# Designing a minibinder against an HNH nuclease domain

The target was a bacterial HNH nuclease domain-containing protein, or possibly a single domain of one. Its binding site combined a loop near the start of the chain with a helix and tail near the end.

Target sequence: MSKAYVSAALKRLVCNRADFACEYCLMPEISVFVPHEIDHIIAEKHGGQTNENNLALACTICNKYKGSDLASIDPMNGEIVRLYHPRRDRWREHFKLEKGEIIPLTSIARVTVKLLQINRPERVEERRLLSQANILDIP

The starting design was a helical minibinder of 84 residues.

Starting sequence: MTKEKFEKYKQKFYGMVEVALAQSKGFFGFEISDEEKEKVYKEVDKVIEKIDPDEITEEEFIKLLKKYLMEEIEKVVKKKKEKQ

In silico complex, binder last:
Amino acid sequence: MSKAYVSAALKRLVCNRADFACEYCLMPEISVFVPHEIDHIIAEKHGGQTNENNLALACTICNKYKGSDLASIDPMNGEIVRLYHPRRDRWREHFKLEKGEIIPLTSIARVTVKLLQINRPERVEERRLLSQANILDIP
Amino acid sequence: MTKEKFEKYKQKFYGMVEVALAQSKGFFGFEISDEEKEKVYKEVDKVIEKIDPDEITEEEFIKLLKKYLMEEIEKVVKKKKEKQ
């Protein structure tokens, strides 16, 4: 069975709702060469639907590292914890942006930051420069 | 596109140009001089000034700006290779 089709109208809704920024790491699509991708927050193989409530805009790096995973190991306590969900969670309740670093505030944020490798040094530096230019928006 | 969104994406684009130029060795395999950076900024400004916000969508604007940035950077790369 082929992958579910994301209609042009649905893609436009998701992109515009996200203001063309990655809904995990904040990276604006205009600031990267490779276009952002439509992410099934709950992967189709886990029963995730193709609708506005299960779709997010993600940069290629976040999308690649997230893959079809739903949870990961919290590095602080070793527990299995679900990933951040852009449609059900509030970004500001889970993360804080400081000088390019996305600081996790919750167990959900810790597993998300670690699994998606959001704070690799080069990614932090990119966001630091964009933050200094006052172009990173916090949802 | 609204004027507010146009200004927002314009500012983000300038930030992207700044980041791309600061990291040029990693992206392109050579460093871009301050003089070359100024030329890229000037040419990009000329393009942006000619764009009517009412005649372009957010998606079209993003694609257009990335295209012009790549074209200006390719000119710099070509000149550097020809002088080697």

All structures and outcomes described here were computed from models of the interface, and none was measured. Each trial was compared with the parent sequence, meaning the best design up to that point.

In the starting model, binder helix 1 ran across the site. Its K8, Y9 and K12 made polar contacts with the target's D19 or D137, while its F13, M16 and V19 met hydrophobic residues. Binder helix 3 lay against the target's F20 and the loop from E29 to F33.

## The polar contacts of helices 1 and 3

Trial 1 changed the binder's K to R at position 5, E to L at position 18, and K to E at position 66. Predicted binding deteriorated. Binder K5 had only grazed the target's N16, and E18 had no stable partner. Binder K66, however, had hydrogen-bonded to the backbone of target E29 and V32 while resting on I30. The variant could not be placed reliably on the target, so its new contacts were unknown.

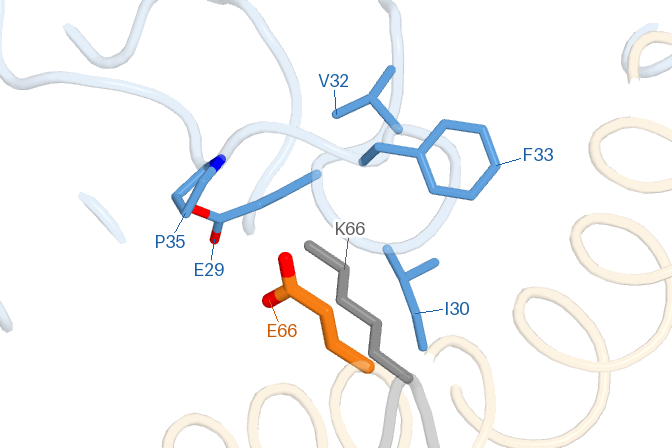
K to E at binder position 66 near target E29, I30, V32, F33 and P35, with the old side chain gray, the new one orange and target residues blue. Dashes in these pictures mark polar contacts in a single prediction; the text goes by what most predictions agree on, which may be fewer bonds.

Trial 2 introduced K to Q at position 5, Y to D at position 9, and E to S at position 18. Once these were made, the modelled interaction was undermined, and no dependable binding arrangement emerged. Binder Y9 had hydrogen-bonded to the target's D19. An aspartate there might repel that partner, although the three mutations were not separated.

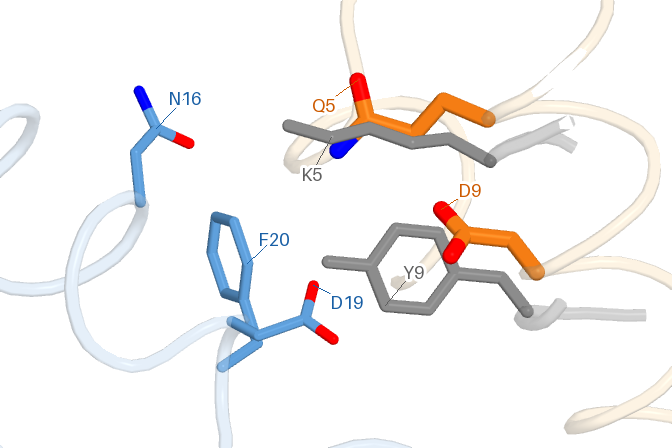
Y to D at binder position 9 and K to Q at position 5, with target N16, D19 and F20.

Trial 3 combined K to N at position 8, Y to K at position 9, K to I at position 12, and K to I at position 66. These made the binder a worse predicted partner, with an uncertain position on the target. Binder K8 had formed salt bridges with target D19 and D137, and binder K12 with D137. Their replacements were uncharged, and isoleucine at 66 could not hydrogen-bond through its side chain, so several losses may have contributed.

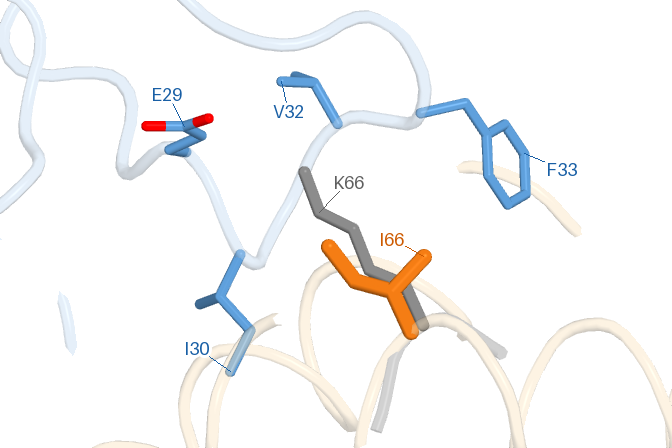
K to I at binder position 66, with the variant overlaid on the earlier pose beside target E29, I30, V32 and F33.

Trial 4 made only K to E at position 66. Against the parent sequence, the computed outcome was a loss, and the model no longer settled on a complex. Lysine's ammonium group can donate hydrogen bonds to backbone carbonyl oxygens, whereas glutamate's carboxylate cannot and is repelled by them. This probably explained the result, and the same mutation could have accounted for trial 1.

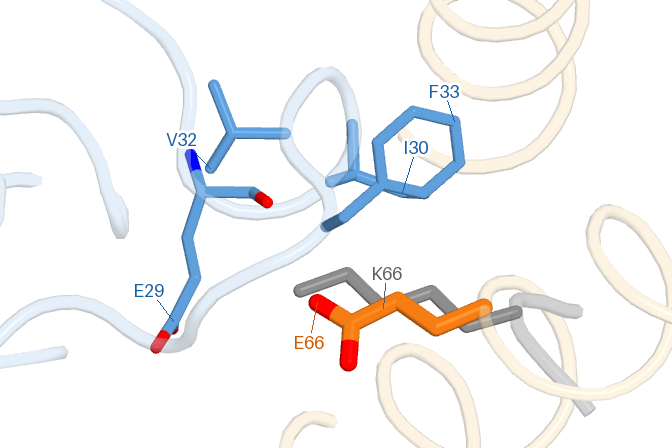
K to E at binder position 66, with target E29, I30, V32 and F33.

Trial 5 changed Y to K at position 9, F to L at position 13, F to V at position 28, and E to L at position 58. The variant was predicted to bind more loosely, and its docking was unresolved. In the parent sequence, Y9 had bonded to target D19, F13 had touched target I30, and E58 had lain against target F20, while F28 had no steady contact. Removing three aromatic rings may have disturbed both the interface and the binder's own packing.

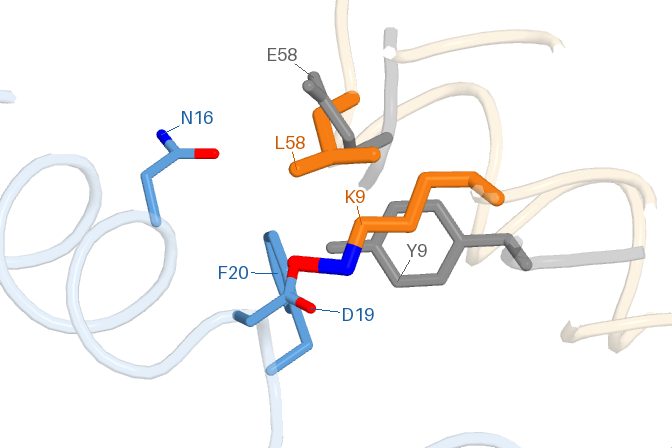
Y to K at binder position 9 and E to L at position 58, with target N16, D19 and F20.

Trial 6 introduced Y to F at position 9, Q to E at position 23, and E to R at position 58. Predicted binding again declined, leaving no trustworthy model of the complex. Phenylalanine kept the ring at binder position 9 but lacked the hydroxyl that could bond to target D19. The other mutations reversed the charge beside target F20 and added one at binder position 23, which had no regular partner. No single cause could be assigned.

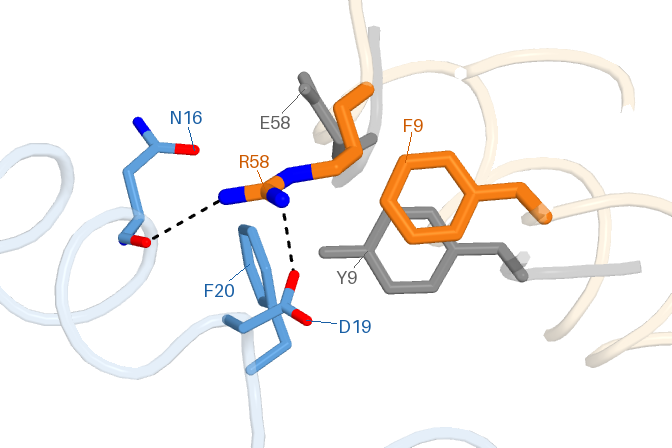
E to R at binder position 58 and Y to F at position 9, with target N16, D19 and F20.

Trial 7 combined K to M at position 12, E to F at position 58, and K to Q at position 66. With these in place, the computed interaction weakened and the binder's placement became uncertain. Methionine could not reproduce the salt bridge from binder K12 to target D137. Glutamine can donate hydrogen bonds, but it is shorter than lysine and neutral, so it may have suited the target loop poorly. Phenylalanine beside target F20 did not rescue the combination.

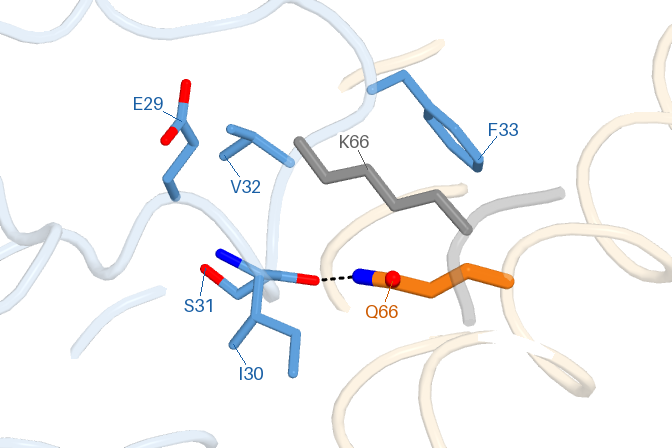
K to Q at binder position 66, with target E29, I30, S31, V32 and F33.

## The middle and far end of helix 1

Trial 8 changed V to D at position 19. This made the binder worse at engaging the target in the prediction, which found no convincing arrangement for the pair. Binder V19 had nestled against target L129 and L130. Burying a carboxylate against leucines strips away its water without supplying a polar partner, a likely reason for the loss.

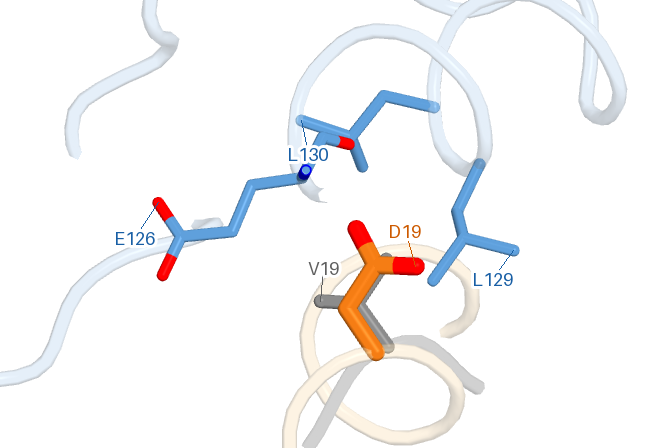
V to D at binder position 19, with the variant overlaid on the earlier pose beside target E126, L129 and L130.

Trial 9 changed F to H at position 27. The predicted outcome was a gain, and the variant became the parent sequence. Neither side chain made a steady target contact in this comparison. A hydrogen bond appeared far away, between binder K5 and target N16, but the contacts did not explain how the mutation helped.

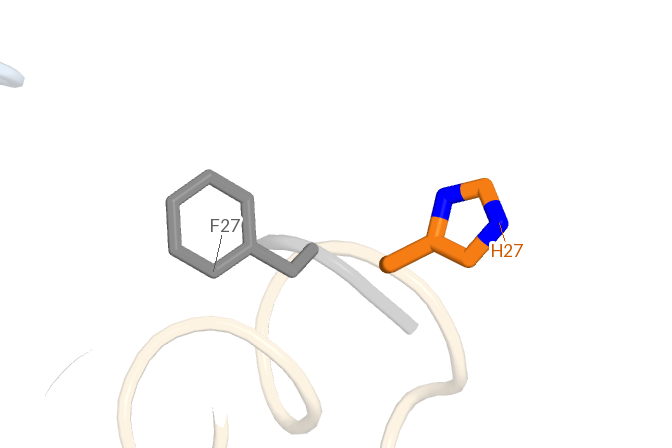
F to H at binder position 27, with the old binder overlaid on the new pose and no target residue near enough to draw.

Trial 10 introduced M to I at position 16, K to E at position 39, L to M at position 65, and K to Q at position 83. Predicted binding was about on par with the parent sequence, which was retained. Binder I16 kept methionine's contacts with target S31 and I135 and also reached I30. Binder F61 gained contact with that same I30, but M65 only brushed it where L65 had packed. These changes may have offset one another, while positions 39 and 83 stayed clear of the target.

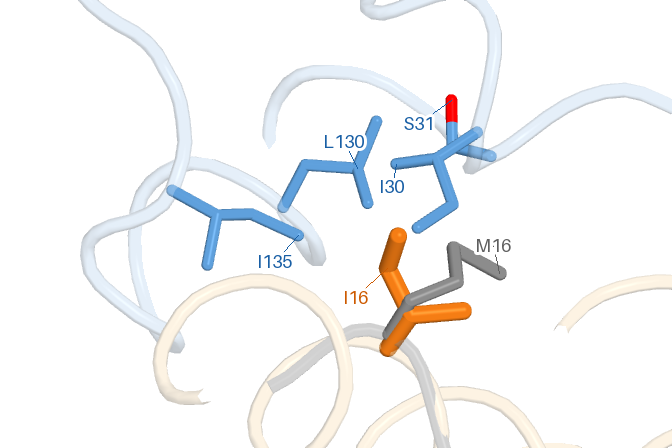
M to I at binder position 16, with target I30, S31, L130 and I135.

Trial 11 combined K to R at position 5, V to S at position 19, and E to D at position 58. Modelled binding deteriorated, and the complex could not be defined with confidence. Small, polar serine offered little surface to target L129 and L130, consistent with the hydrophobic preference inferred in trial 8. Altering the binder residues that met target N16 and F20 may also have mattered.

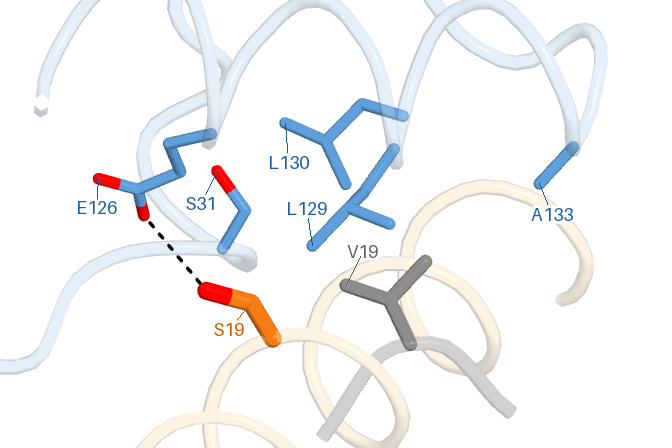
V to S at binder position 19, with target S31, E126, L129, L130 and A133.

Trial 12 changed M to I at position 16, A to L at position 20, and I to L at position 62. Once these were made, the predicted interaction was greatly strengthened, and all three were carried forward. Binder A20 had made no steady contact, but L20 reached target S31, V32 and F33, plausibly filling space that alanine had left empty. Binder I16 now sat against target I30 and I135, and L62 kept target I30 while leaving F20.

The whole binder also shifted. Its K12 gained a hydrogen bond to the backbone of target N134, its E18 met L129, and its V19 met E126. Meanwhile, binder K5 lost its bond to target N16, and K8 and Y9 lost theirs to target D19. Closer hydrophobic packing apparently outweighed those polar contacts, though no single mutation could take the credit.

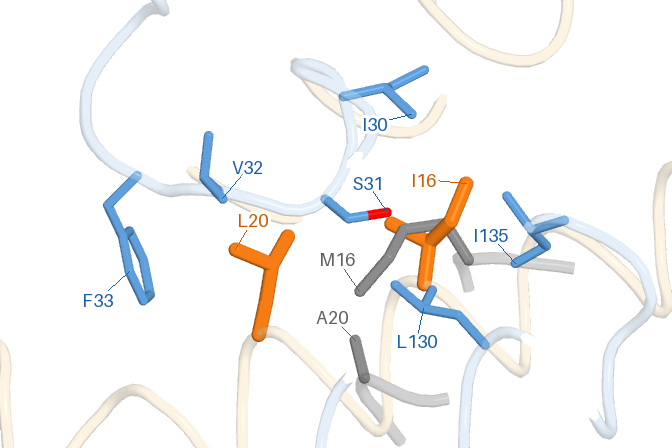
M to I at binder position 16 and A to L at position 20, with target I30, S31, V32, F33, L130 and I135.

Trial 13 changed L to V at position 20. This was expected to make the binder hold the target less well. Valine still touched target S31 and F33 but lost V32. Since both side chains are hydrophobic, leucine's longer reach probably mattered, and its greater preference for helices may have helped too.

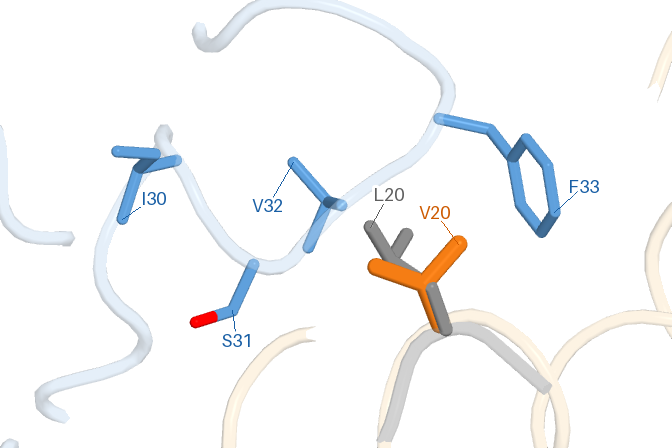
L to V at binder position 20, with target I30, S31, V32 and F33.

## The margins of the interface

Trial 14 changed K to N at position 78. The computed outcome was essentially even, so the parent sequence stayed. Neither residue, late in binder helix 3, made a lasting target contact, which probably explained why the charge was dispensable.

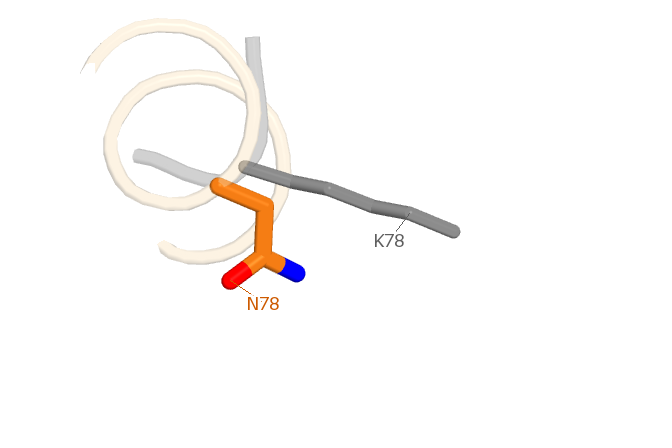
K to N at binder position 78, with no target residue near enough to draw.

Trial 15 combined K to Q at position 3, Q to I at position 11, A to M at position 22, and Y to R at position 41. The variant was predicted to bind more tightly and became the parent sequence. Binder I11 pressed against target A133, which glutamine had only skimmed. Binder M22 lay along target E125 and E126, where alanine had made no steady contact; even glutamates offer nonpolar carbons for packing. Positions 3 and 41 remained off the interface, and binder E18 lost contact with target L129. The added packing was a plausible source of the gain, but no mutation was tested alone.

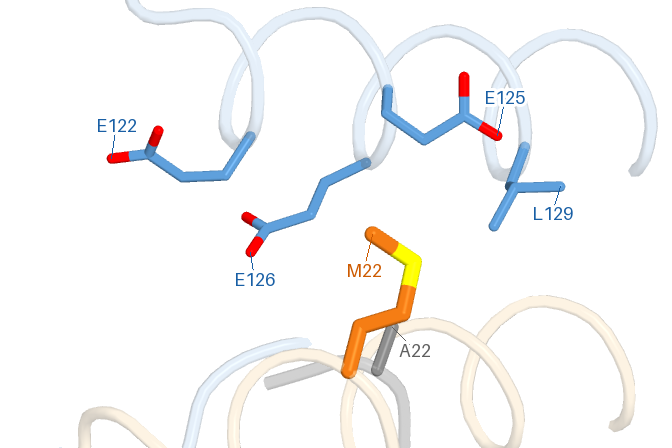
A to M at binder position 22, with target E122, E125, E126 and L129.

## Around the target loop

Trial 16 changed K to A at position 66. Predicted binding deteriorated sharply, and no reliable complex remained. In this parent sequence, K66 had hydrogen-bonded to the backbone of target E29, I30 and V32 while leaning on I30. Alanine removed those capabilities without adding a negative charge. Repulsion was therefore unlikely to be the whole explanation for trial 4, and lysine itself appeared to anchor the loop.

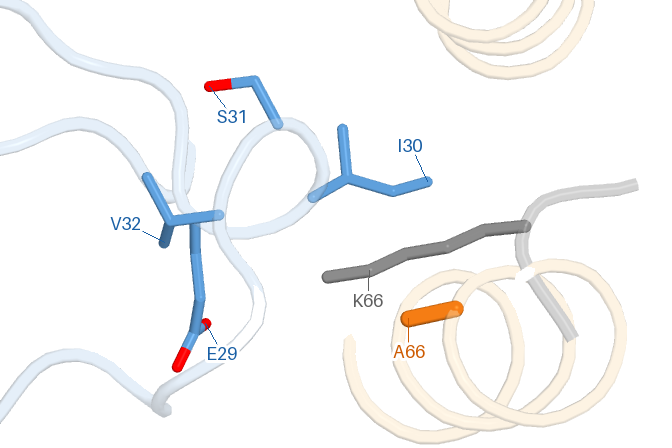
K to A at binder position 66, with target E29, I30, S31 and V32.

Trial 17 introduced Y to E at position 9, F to Y at position 28, and K to H at position 63. With these made, the modelled interaction was roughly preserved, and the parent sequence was kept. Binder Y28 lay against target F33 as phenylalanine had. Binder H63 made fuller contact with target I30, but K12 lost its bond to the backbone of target N134. Position 9 had left target D19 when the binder shifted, which probably explained why an acidic residue was now tolerated there.

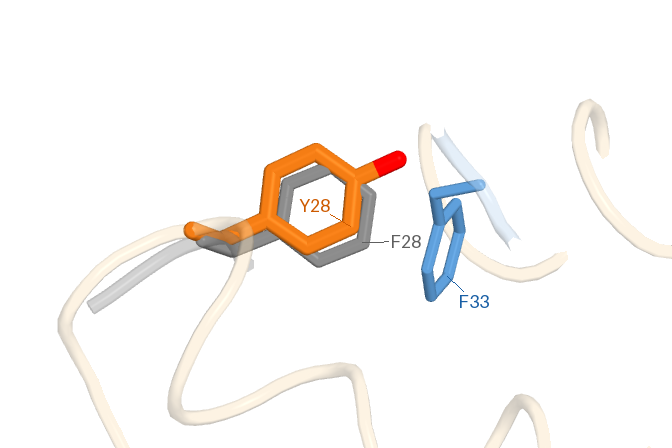
F to Y at binder position 28, with target F33.

## The assembled interface

The best design came from trial 15 and carried the mutations of trials 9, 12 and 15. It was predicted to bind far better than the starting design, with a confidently modelled interface.

Final sequence: MTQEKFEKYKIKFYGIVEVLLMQSKGHFGFEISDEEKEKVRKEVDKVIEKIDPDEITEEEFLKLLKKYLMEEIEKVVKKKKEKQ

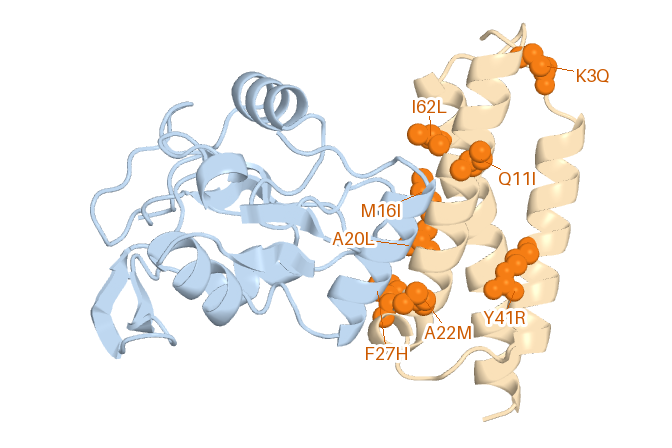
The whole final complex, with the target pale blue, the binder pale orange and side chains that differ from the start as orange spheres.

## What the target wants from a binder

The predictions favored a largely hydrophobic face on binder helix 1. Position 19 needed a nonpolar residue such as valine against target L129 and L130, and position 20 preferred leucine's reach across target S31, V32 and F33. With less direct evidence, they favored binder I16 between target I30 and I135, L62 against I30, I11 against A133, and M22 along E125 and E126. Binder Q23, H27, F28, M70 and I73 surrounded target F33 in the final model.

Among polar residues, the clearest preference was for lysine at binder position 66, bonding to the backbone of the target loop. Binder Q23 added hydrogen bonds to the backbone of target S31 and to E126, and binder K12 bonded to the backbone of target N134. The early contacts with target D19 appeared expendable once the binder had shifted.

The predictions argued against replacing binder K66, putting a charged or small polar residue at position 19, or shortening the side chain at position 20.